Engineer: The target is a SAM-dependent MTase RsmB/NOP-type domain-containing protein from Tylenchina.

Target sequence: MPNVKRVVYSTCSVYEQENEGVVQEVLAEDWVKEKYELVDPMPSWKSRGKDGYEFSSLCLRADPKVDLTTGFFVALFQNKNV

Starting minibinder: QIYLVKVETIDKNTRIYIYKASFKNKNGNIVTVPVIVIVKRRPGGPYFLQAIIVDLDDDDDDDDNELFIILVLKIFIFIIILTEKSLKKLQ

In silico complex, binder last:
């Protein structure tokens, strides 16, 4: 069976509870931390996650200066062993 | 090519859409990835979408995260449009 290489978590939300909060909860699981790490999904992307999390710079968000009727959030989990 | 595989209503606030998306990789082979979309309704508020896209290890590409993310963004925009049309029906 092939191993999982990468998992993307993405939302259309501006809210921490639905974005960084979920990532934090996932990373709190020891088995997740053993197998996966959060990585920068797109180094050229300027807008990042909200301050207050050690991984904030590794998450993408829509530019806060843009119309926020629909939010945007991306986090990339990379398998350490592939 | 994105197609819906299954829709499962968990409760009045949560519905899960399972899609499969098929694309050619850089070697010309067709790769199919599962896309799990969870639509949640906030208490007293609007709904939001969570998407989980799983990439399986099929070769050892050395530096394609940014290209993969561009693809994921295209998929996500398309899925938002499709799912929101489905949800804009009254109730």
């Amino acid at each position: 069976m092939p191993n999982v290489k990468r998992v993307v978590y993405s939302t259309c939300s501006v809210y921490e509870q639905e974005n960084e909060g979920v990532v934090q909860e996932v990373l709190a699981e020891d088995w997740v931390k053993e197998k996966y790490e959060l990585v920068d999904p797109m180094p050229s992307w300027k807008s990042r996650g909200k301050d207050g999390y050690e991984f904030s710079s590794l998450c993408l968000r829509a530019d806060p200066k843009v119309d926020l009727t629909t939010g945007f959030f991306v986090a990339l989990f990379q398998n350490k062993n592939v | 090519q994105i197609y819906l595989v299954k829709v499962e209503t968990i409760d009045k606030n949560t519905r899960i859409y399972i899609y499969k998306a098929s694309f050619k990789n850089k070697n010309g082979n067709i790769v199919t990835v599962p896309v799990i979309v969870i639509v949640k309704r906030r208490p007293g508020g609007p709904y939001f979408l969570q998407a989980i896209i799983v990439d399986l290890d099929d070769d050892d590409d050395d530096d394609d995260n940014e290209l993969f993310i561009i693809l994921v963004l295209k998929i996500f925009i398309f899925i938002i449009i499709l799912t929101e049309k489905s949800l804009k029906k009254l109730q």

All structures and binding outcomes here are computed, not measured.

The binder's helix residue Phe76 rests against target Ser10, Thr11 and Cys12. Would Phe76→Arg bind less well than the starting design?

Analyst: Yes, it is predicted to bind less well. No reliable bound arrangement emerges, so contacts cannot explain why. The start remains the working design.

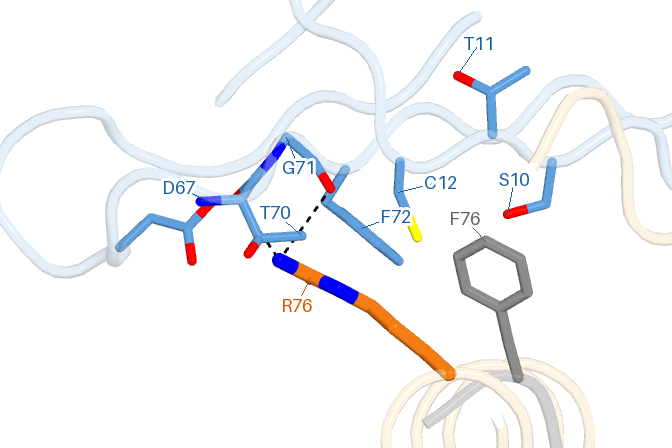
Phe76→Arg near target Ser10, Thr11, Cys12 and Phe72, with the old side chain gray, the new one orange and target residues blue. Only one of the repeated predictions is pictured each time, with dashes for its possible hydrogen bonds; the description keeps to bonds found in a majority of the models.

Engineer: Loop residue Asp57 touches target Asn3, Lys5 and Val82, while helix residue Glu84 has no lasting contact. Does Asp57→Ala with Glu84→Arg bind more tightly?

Analyst: Yes, the prediction is tighter, and both carry forward. Ala57 keeps those contacts, including a backbone hydrogen bond to Asn3, Arg84 stays unengaged, and binder Phe76 leaves target Cys12. Reduced negative charge may help, but neither change is isolated.

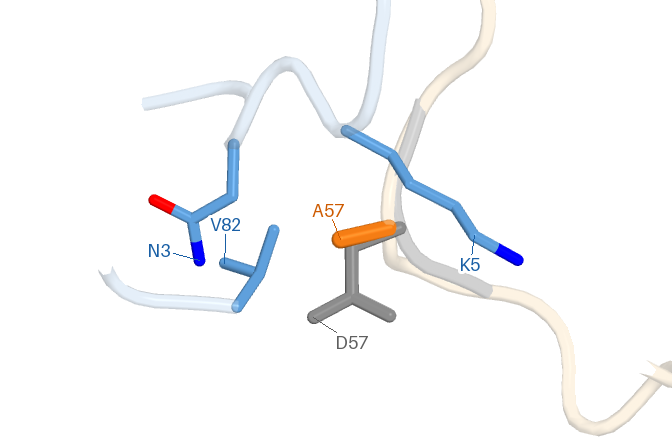
Asp57→Ala beside target Asn3, Lys5 and Val82.

Engineer: Strand residue Ile52 grazes target Val7, Val8 and Tyr9, and helix residue Phe68 meets target Arg6 and Val8. How would Ile52→Val with Phe68→Trp fare?

Analyst: Likely worse than the working design. The contacts persist, leaving the decline unexplained.

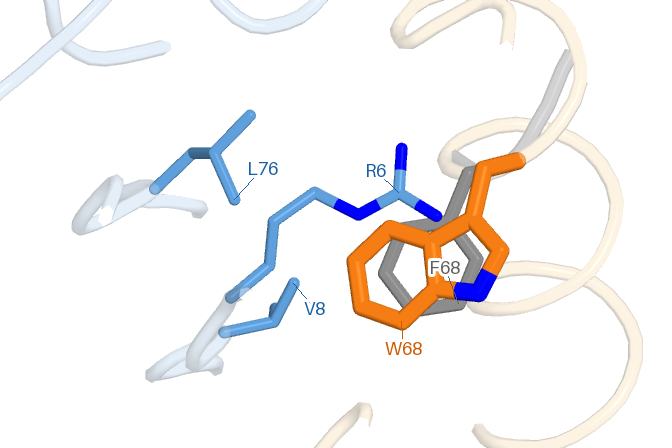
Phe68→Trp beside target Arg6, Val8 and Leu76.

Engineer: On the binder's strand, Ile53 pairs backbones with target Val8 and leans against it. Asp55 pairs with target Lys5 and Arg6, also salt-bridging the latter. Would Ile53→Phe with Asp55→Glu bind less well?

Analyst: Yes, predicted binding is far weaker. The binder cannot be placed reliably, and neither change can be blamed alone.

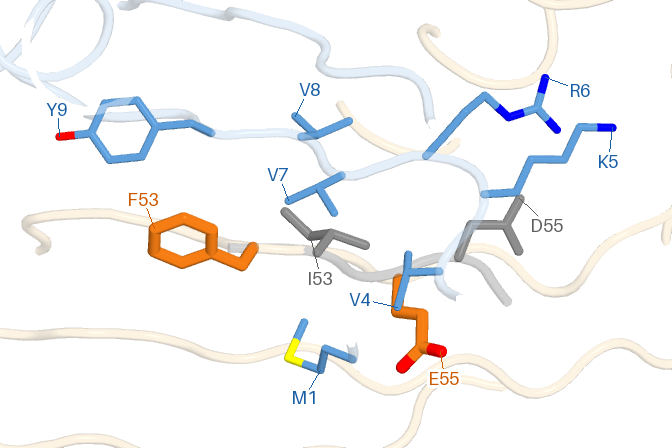
Ile53→Phe and Asp55→Glu along target Lys5, Arg6, Val7 and Val8.

Engineer: Loop residue Asp63 brushes target Lys5 and Arg6, and Phe76 contacts target Ser10 and Thr11. Does Asp63→Thr with Phe76→Arg bind more tightly?

Analyst: Yes, far more tightly as modelled, making this the working design. Thr63 makes a backbone hydrogen bond to target Arg6. Arg76 hydrogen-bonds to target Ser10 and the Thr11 and Gly71 backbones, and lies against Phe72. Arginine's several donors plausibly suit these oxygens, but its earlier setback suggests that any benefit depends on the surrounding sequence.

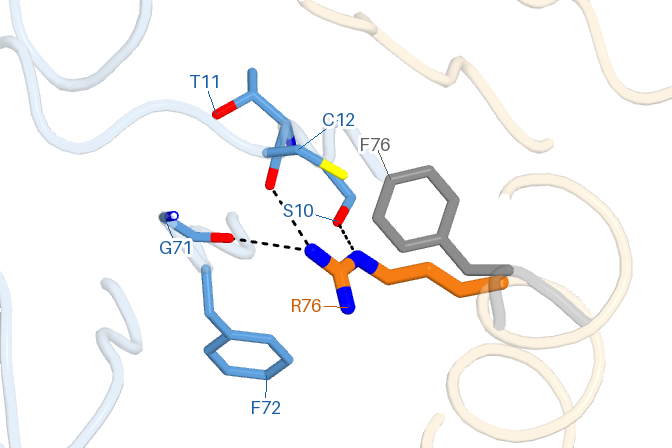
Phe76→Arg among target Ser10, Thr11, Gly71 and Phe72.

Engineer: Arg76 holds that network, and strand residue Phe48 touches target Glu18. Were the binder to carry Phe48→Gly and Arg76→Gln, how would it fare?

Analyst: Likely far worse. Gly48 has no stable contact, Gln76 keeps only the bond to target Ser10, and binder Arg42 loses its salt bridge to target Glu18. Either shortened side chain could contribute.

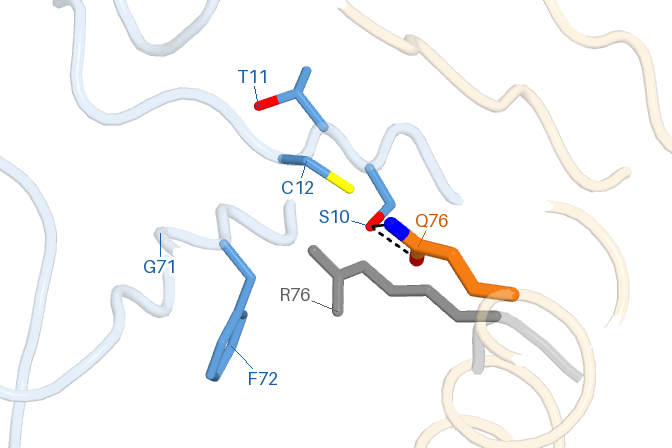
Arg76→Gln among target Ser10, Thr11, Gly71 and Phe72.

Engineer: Strand residue Ala51 pairs backbones with target Ser10. Would Ala51→Ile bind less well?

Analyst: No, it is predicted to bind better, and it is kept. Ile51 retains the pairing and adds packing against Ser10, while other contacts shift both ways. Its branched side chain suits a strand and may fill spare room.

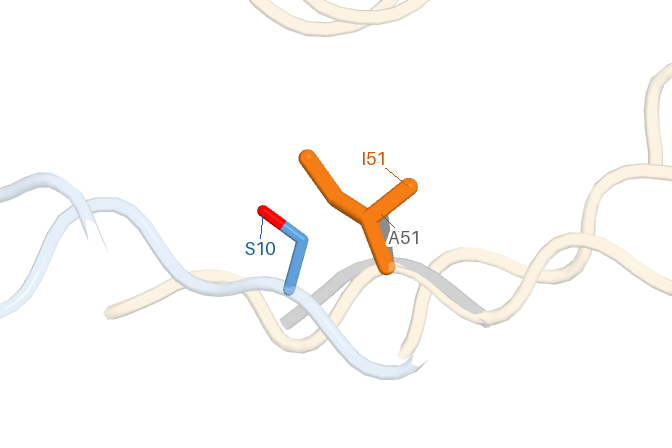
Ala51→Ile beside target Ser10.

Engineer: Binder Phe68 sits against target Arg6 and Val8. Does Phe68→Leu bind more tightly?

Analyst: No, computed binding is much weaker. Leu68 touches both, but hydrogen bonds elsewhere to target Lys5 and Ser44 disappear. The phenyl ring's particular shape may help seat the helix.

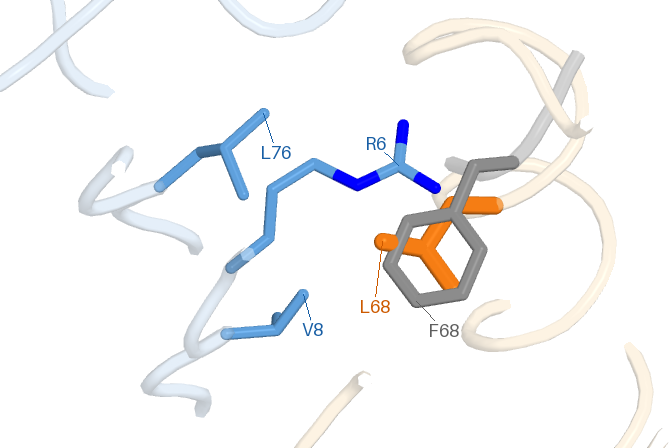
Phe68→Leu beside target Arg6, Val8 and Leu76.

Engineer: Binder Thr63 bonds to target Arg6, and Arg76 to target Ser10, Thr11 and Gly71. How would the reversals Thr63→Asp and Arg76→Phe fare?

Analyst: Likely worse. Asp63 keeps the backbone bond, while Phe76 contacts target Ser10, Thr11, Cys12 and Phe72 without hydrogen bonding. Losing arginine's bonds is a plausible cause, though the added negative charge could also matter.

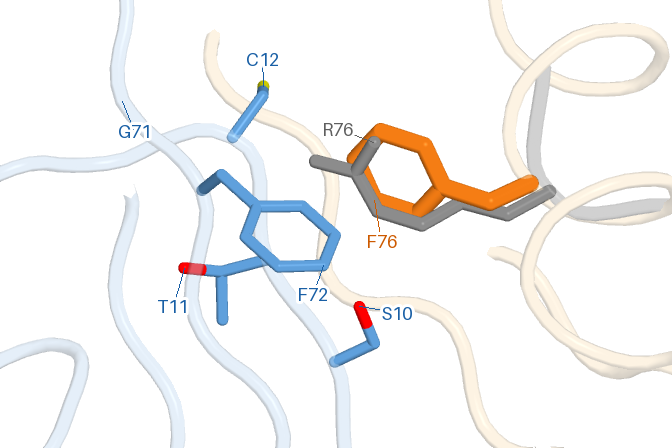
Arg76→Phe among target Ser10, Thr11, Cys12 and Phe72.

Engineer: Given Thr63's backbone bond to target Arg6, would Thr63→Trp bind less well?

Analyst: No, about as well by prediction, so threonine stays. Trp63 makes the same bond, which probably needs no particular side chain.

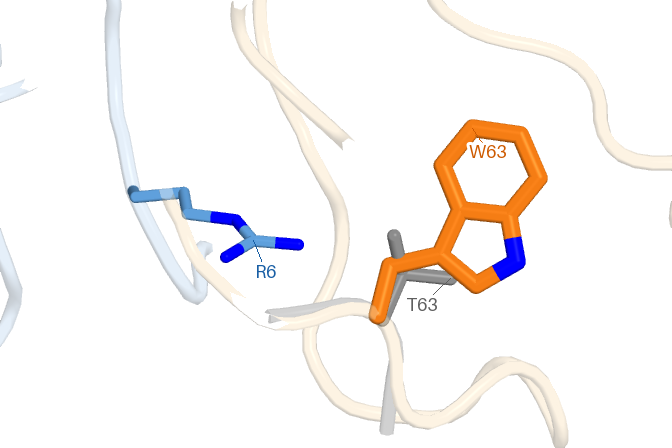
Thr63→Trp beside target Arg6.

Engineer: Strand residue Gln50 touches and hydrogen-bonds to target Tyr9, and loop residue Asp61 has a backbone bond to target Lys5. Does Gln50→Lys with Asp61→Asn bind more tightly?

Analyst: No, expected binding is about the same, and neither is kept. Asn61 preserves its bond, while Lys50 touches Tyr9 without one, suggesting that hydrogen bond is dispensable.

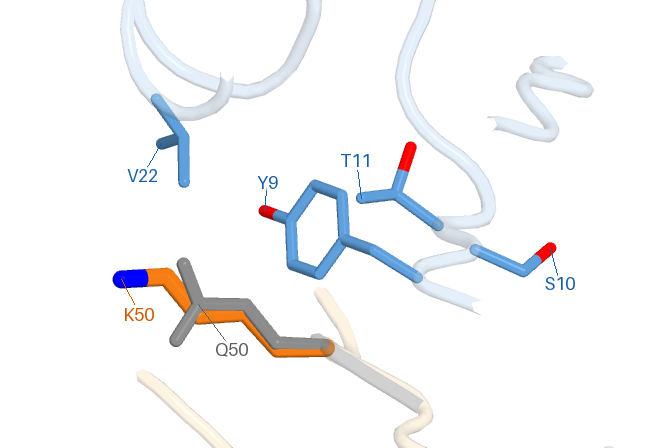
Gln50→Lys near target Tyr9, Ser10, Thr11 and Val22.

Engineer: Binder Ile51 lies against target Ser10, and loop residue Asp62 skims target Lys5. How would a design with Ile51→Tyr and Asp62→Ser fare?

Analyst: Likely far worse. Ser62 still skims Lys5 and Tyr51 additionally reaches target Thr11 and Cys12, but binder Arg42 loses packing against target Tyr15 and Glu18. The ring may crowd its neighbours, though its effect is not isolated.

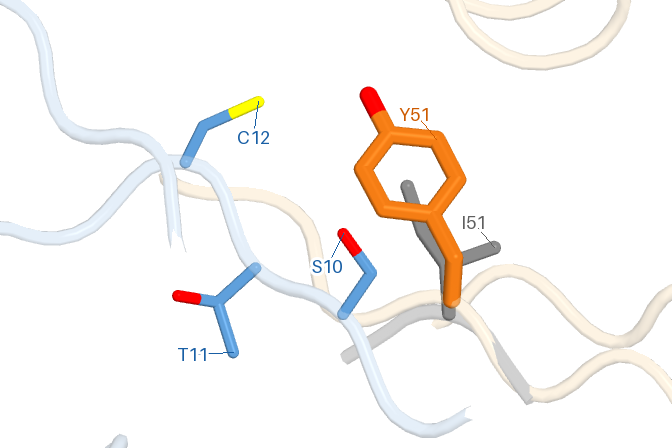
Ile51→Tyr beside target Ser10, Thr11 and Cys12.

Engineer: At the strand's end, Leu56 nestles against target Pro2 and Val4. Would Leu56→Ala bind less well?

Analyst: No, it is predicted to bind about as well. Ala56 only grazes target Asn3, Val4 and Lys5, so leucine's packing seems to add little. The working design is unchanged.

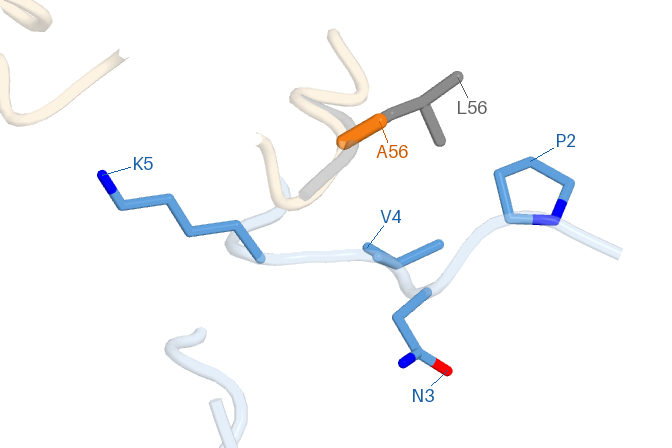
Leu56→Ala near target Pro2, Asn3, Val4 and Lys5.

Engineer: Binder Thr63 bonds to target Arg6, and helix residue Leu73 contacts target Trp45 and Phe72. Does Thr63→Tyr with Leu73→Tyr bind more tightly?

Analyst: No, less tightly in the prediction. Tyr63 keeps its bond, but Tyr73 loses Trp45, and bonds to target Lys5 and Ser44 vanish. Since position 63 tolerates tryptophan, the likelier cause is the larger, more polar Tyr73 on a hydrophobic patch.

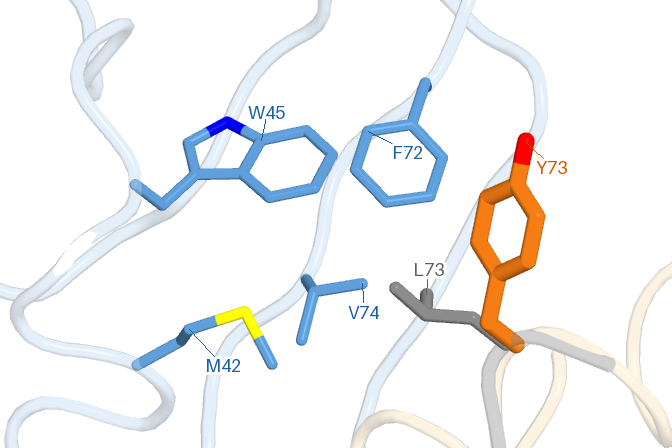
Leu73→Tyr near target Met42, Trp45, Phe72 and Val74.

Engineer: Binder Phe48 touches target Glu18, and Ile53 now only pairs backbones with target Val8. Were the binder to carry Phe48→Leu and Ile53→Phe, how would it fare?

Analyst: Likely better, and both are adopted. Leu48 still touches Glu18, and Phe53 adds packing against Val8, although Arg76 loses its bond to target Gly71. The added hydrophobic contact may help, but neither change earns sole credit. Phe53's earlier poor showing may reflect Asp55→Glu or the different background.

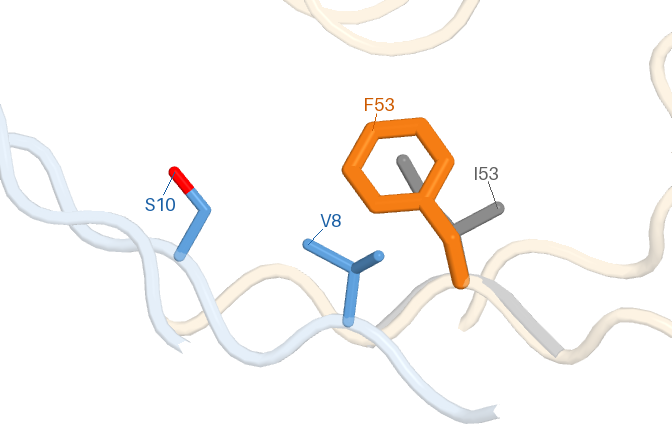
Ile53→Phe beside target Val8 and Ser10.

Engineer: On the helix, Phe68 meets target Arg6 and Val8, and Ile69 meets target Pro41, Met42 and Leu76. Would Phe68→Tyr with Ile69→Asp bind less well?

Analyst: Yes, far less well as modelled. Both positions disengage and the binder shifts, making new contacts with target Val7 and Val22. A charge facing a hydrophobic patch is probably costly, and tyrosine's hydroxyl may contribute.

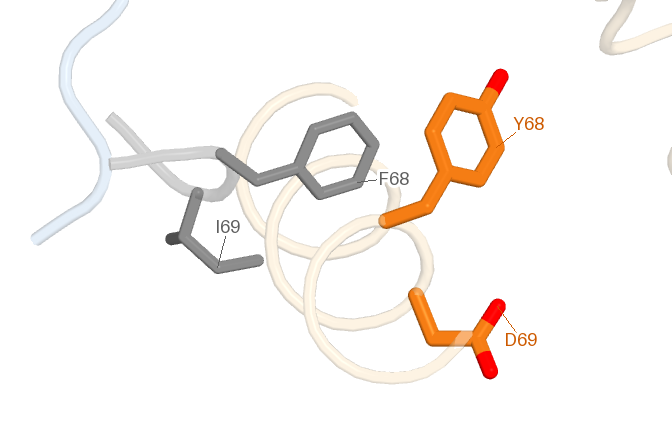
Phe68→Tyr and Ile69→Asp, with the old binder overlaid on the new pose and no target residue near enough to draw.

Engineer: Which design is best overall?

Analyst: The one carrying Phe48→Leu, Ala51→Ile, Ile53→Phe, Asp57→Ala, Asp63→Thr, Phe76→Arg and Glu84→Arg. It is predicted to bind far better than the start, with a confidently modelled interface.

Final sequence: QIYLVKVETIDKNTRIYIYKASFKNKNGNIVTVPVIVIVKRRPGGPYLLQIIFVDLADDDDDTDNELFIILVLKIRIFIIILTRKSLKKLQ

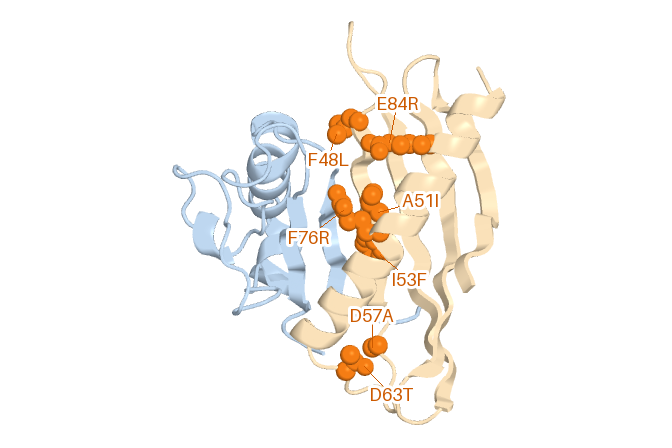
The final complex, with the target pale blue, the binder pale orange and changed side chains as orange spheres.

Engineer: What does this target want from a binder?

Analyst: The predictions favor a strand that pairs with the target's Lys5 to Ser10 stretch through binder positions 51, 53 and 55. Branched, hydrophobic isoleucine helps at 51. Phenylalanine at 53, leucine at 48 and an aspartate at 55 bridging to target Arg6 are supported only by paired changes.

Alongside, they favor a helix with Phe68 against target Arg6 and Val8, and aliphatic residues at 69 and 73 facing the hydrophobic surface around target Met42 and Phe72. Arginine at 76 can add hydrogen bonds around target Ser10, depending on context. Binder positions 50, 56, 61 and 63 appear more tolerant.

They disfavor leucine at 68 and, with the uncertainty of paired changes, tryptophan or tyrosine there, tyrosine at 51 or 73, aspartate at 69, glutamate at 55, and glycine at 48 combined with glutamine at 76.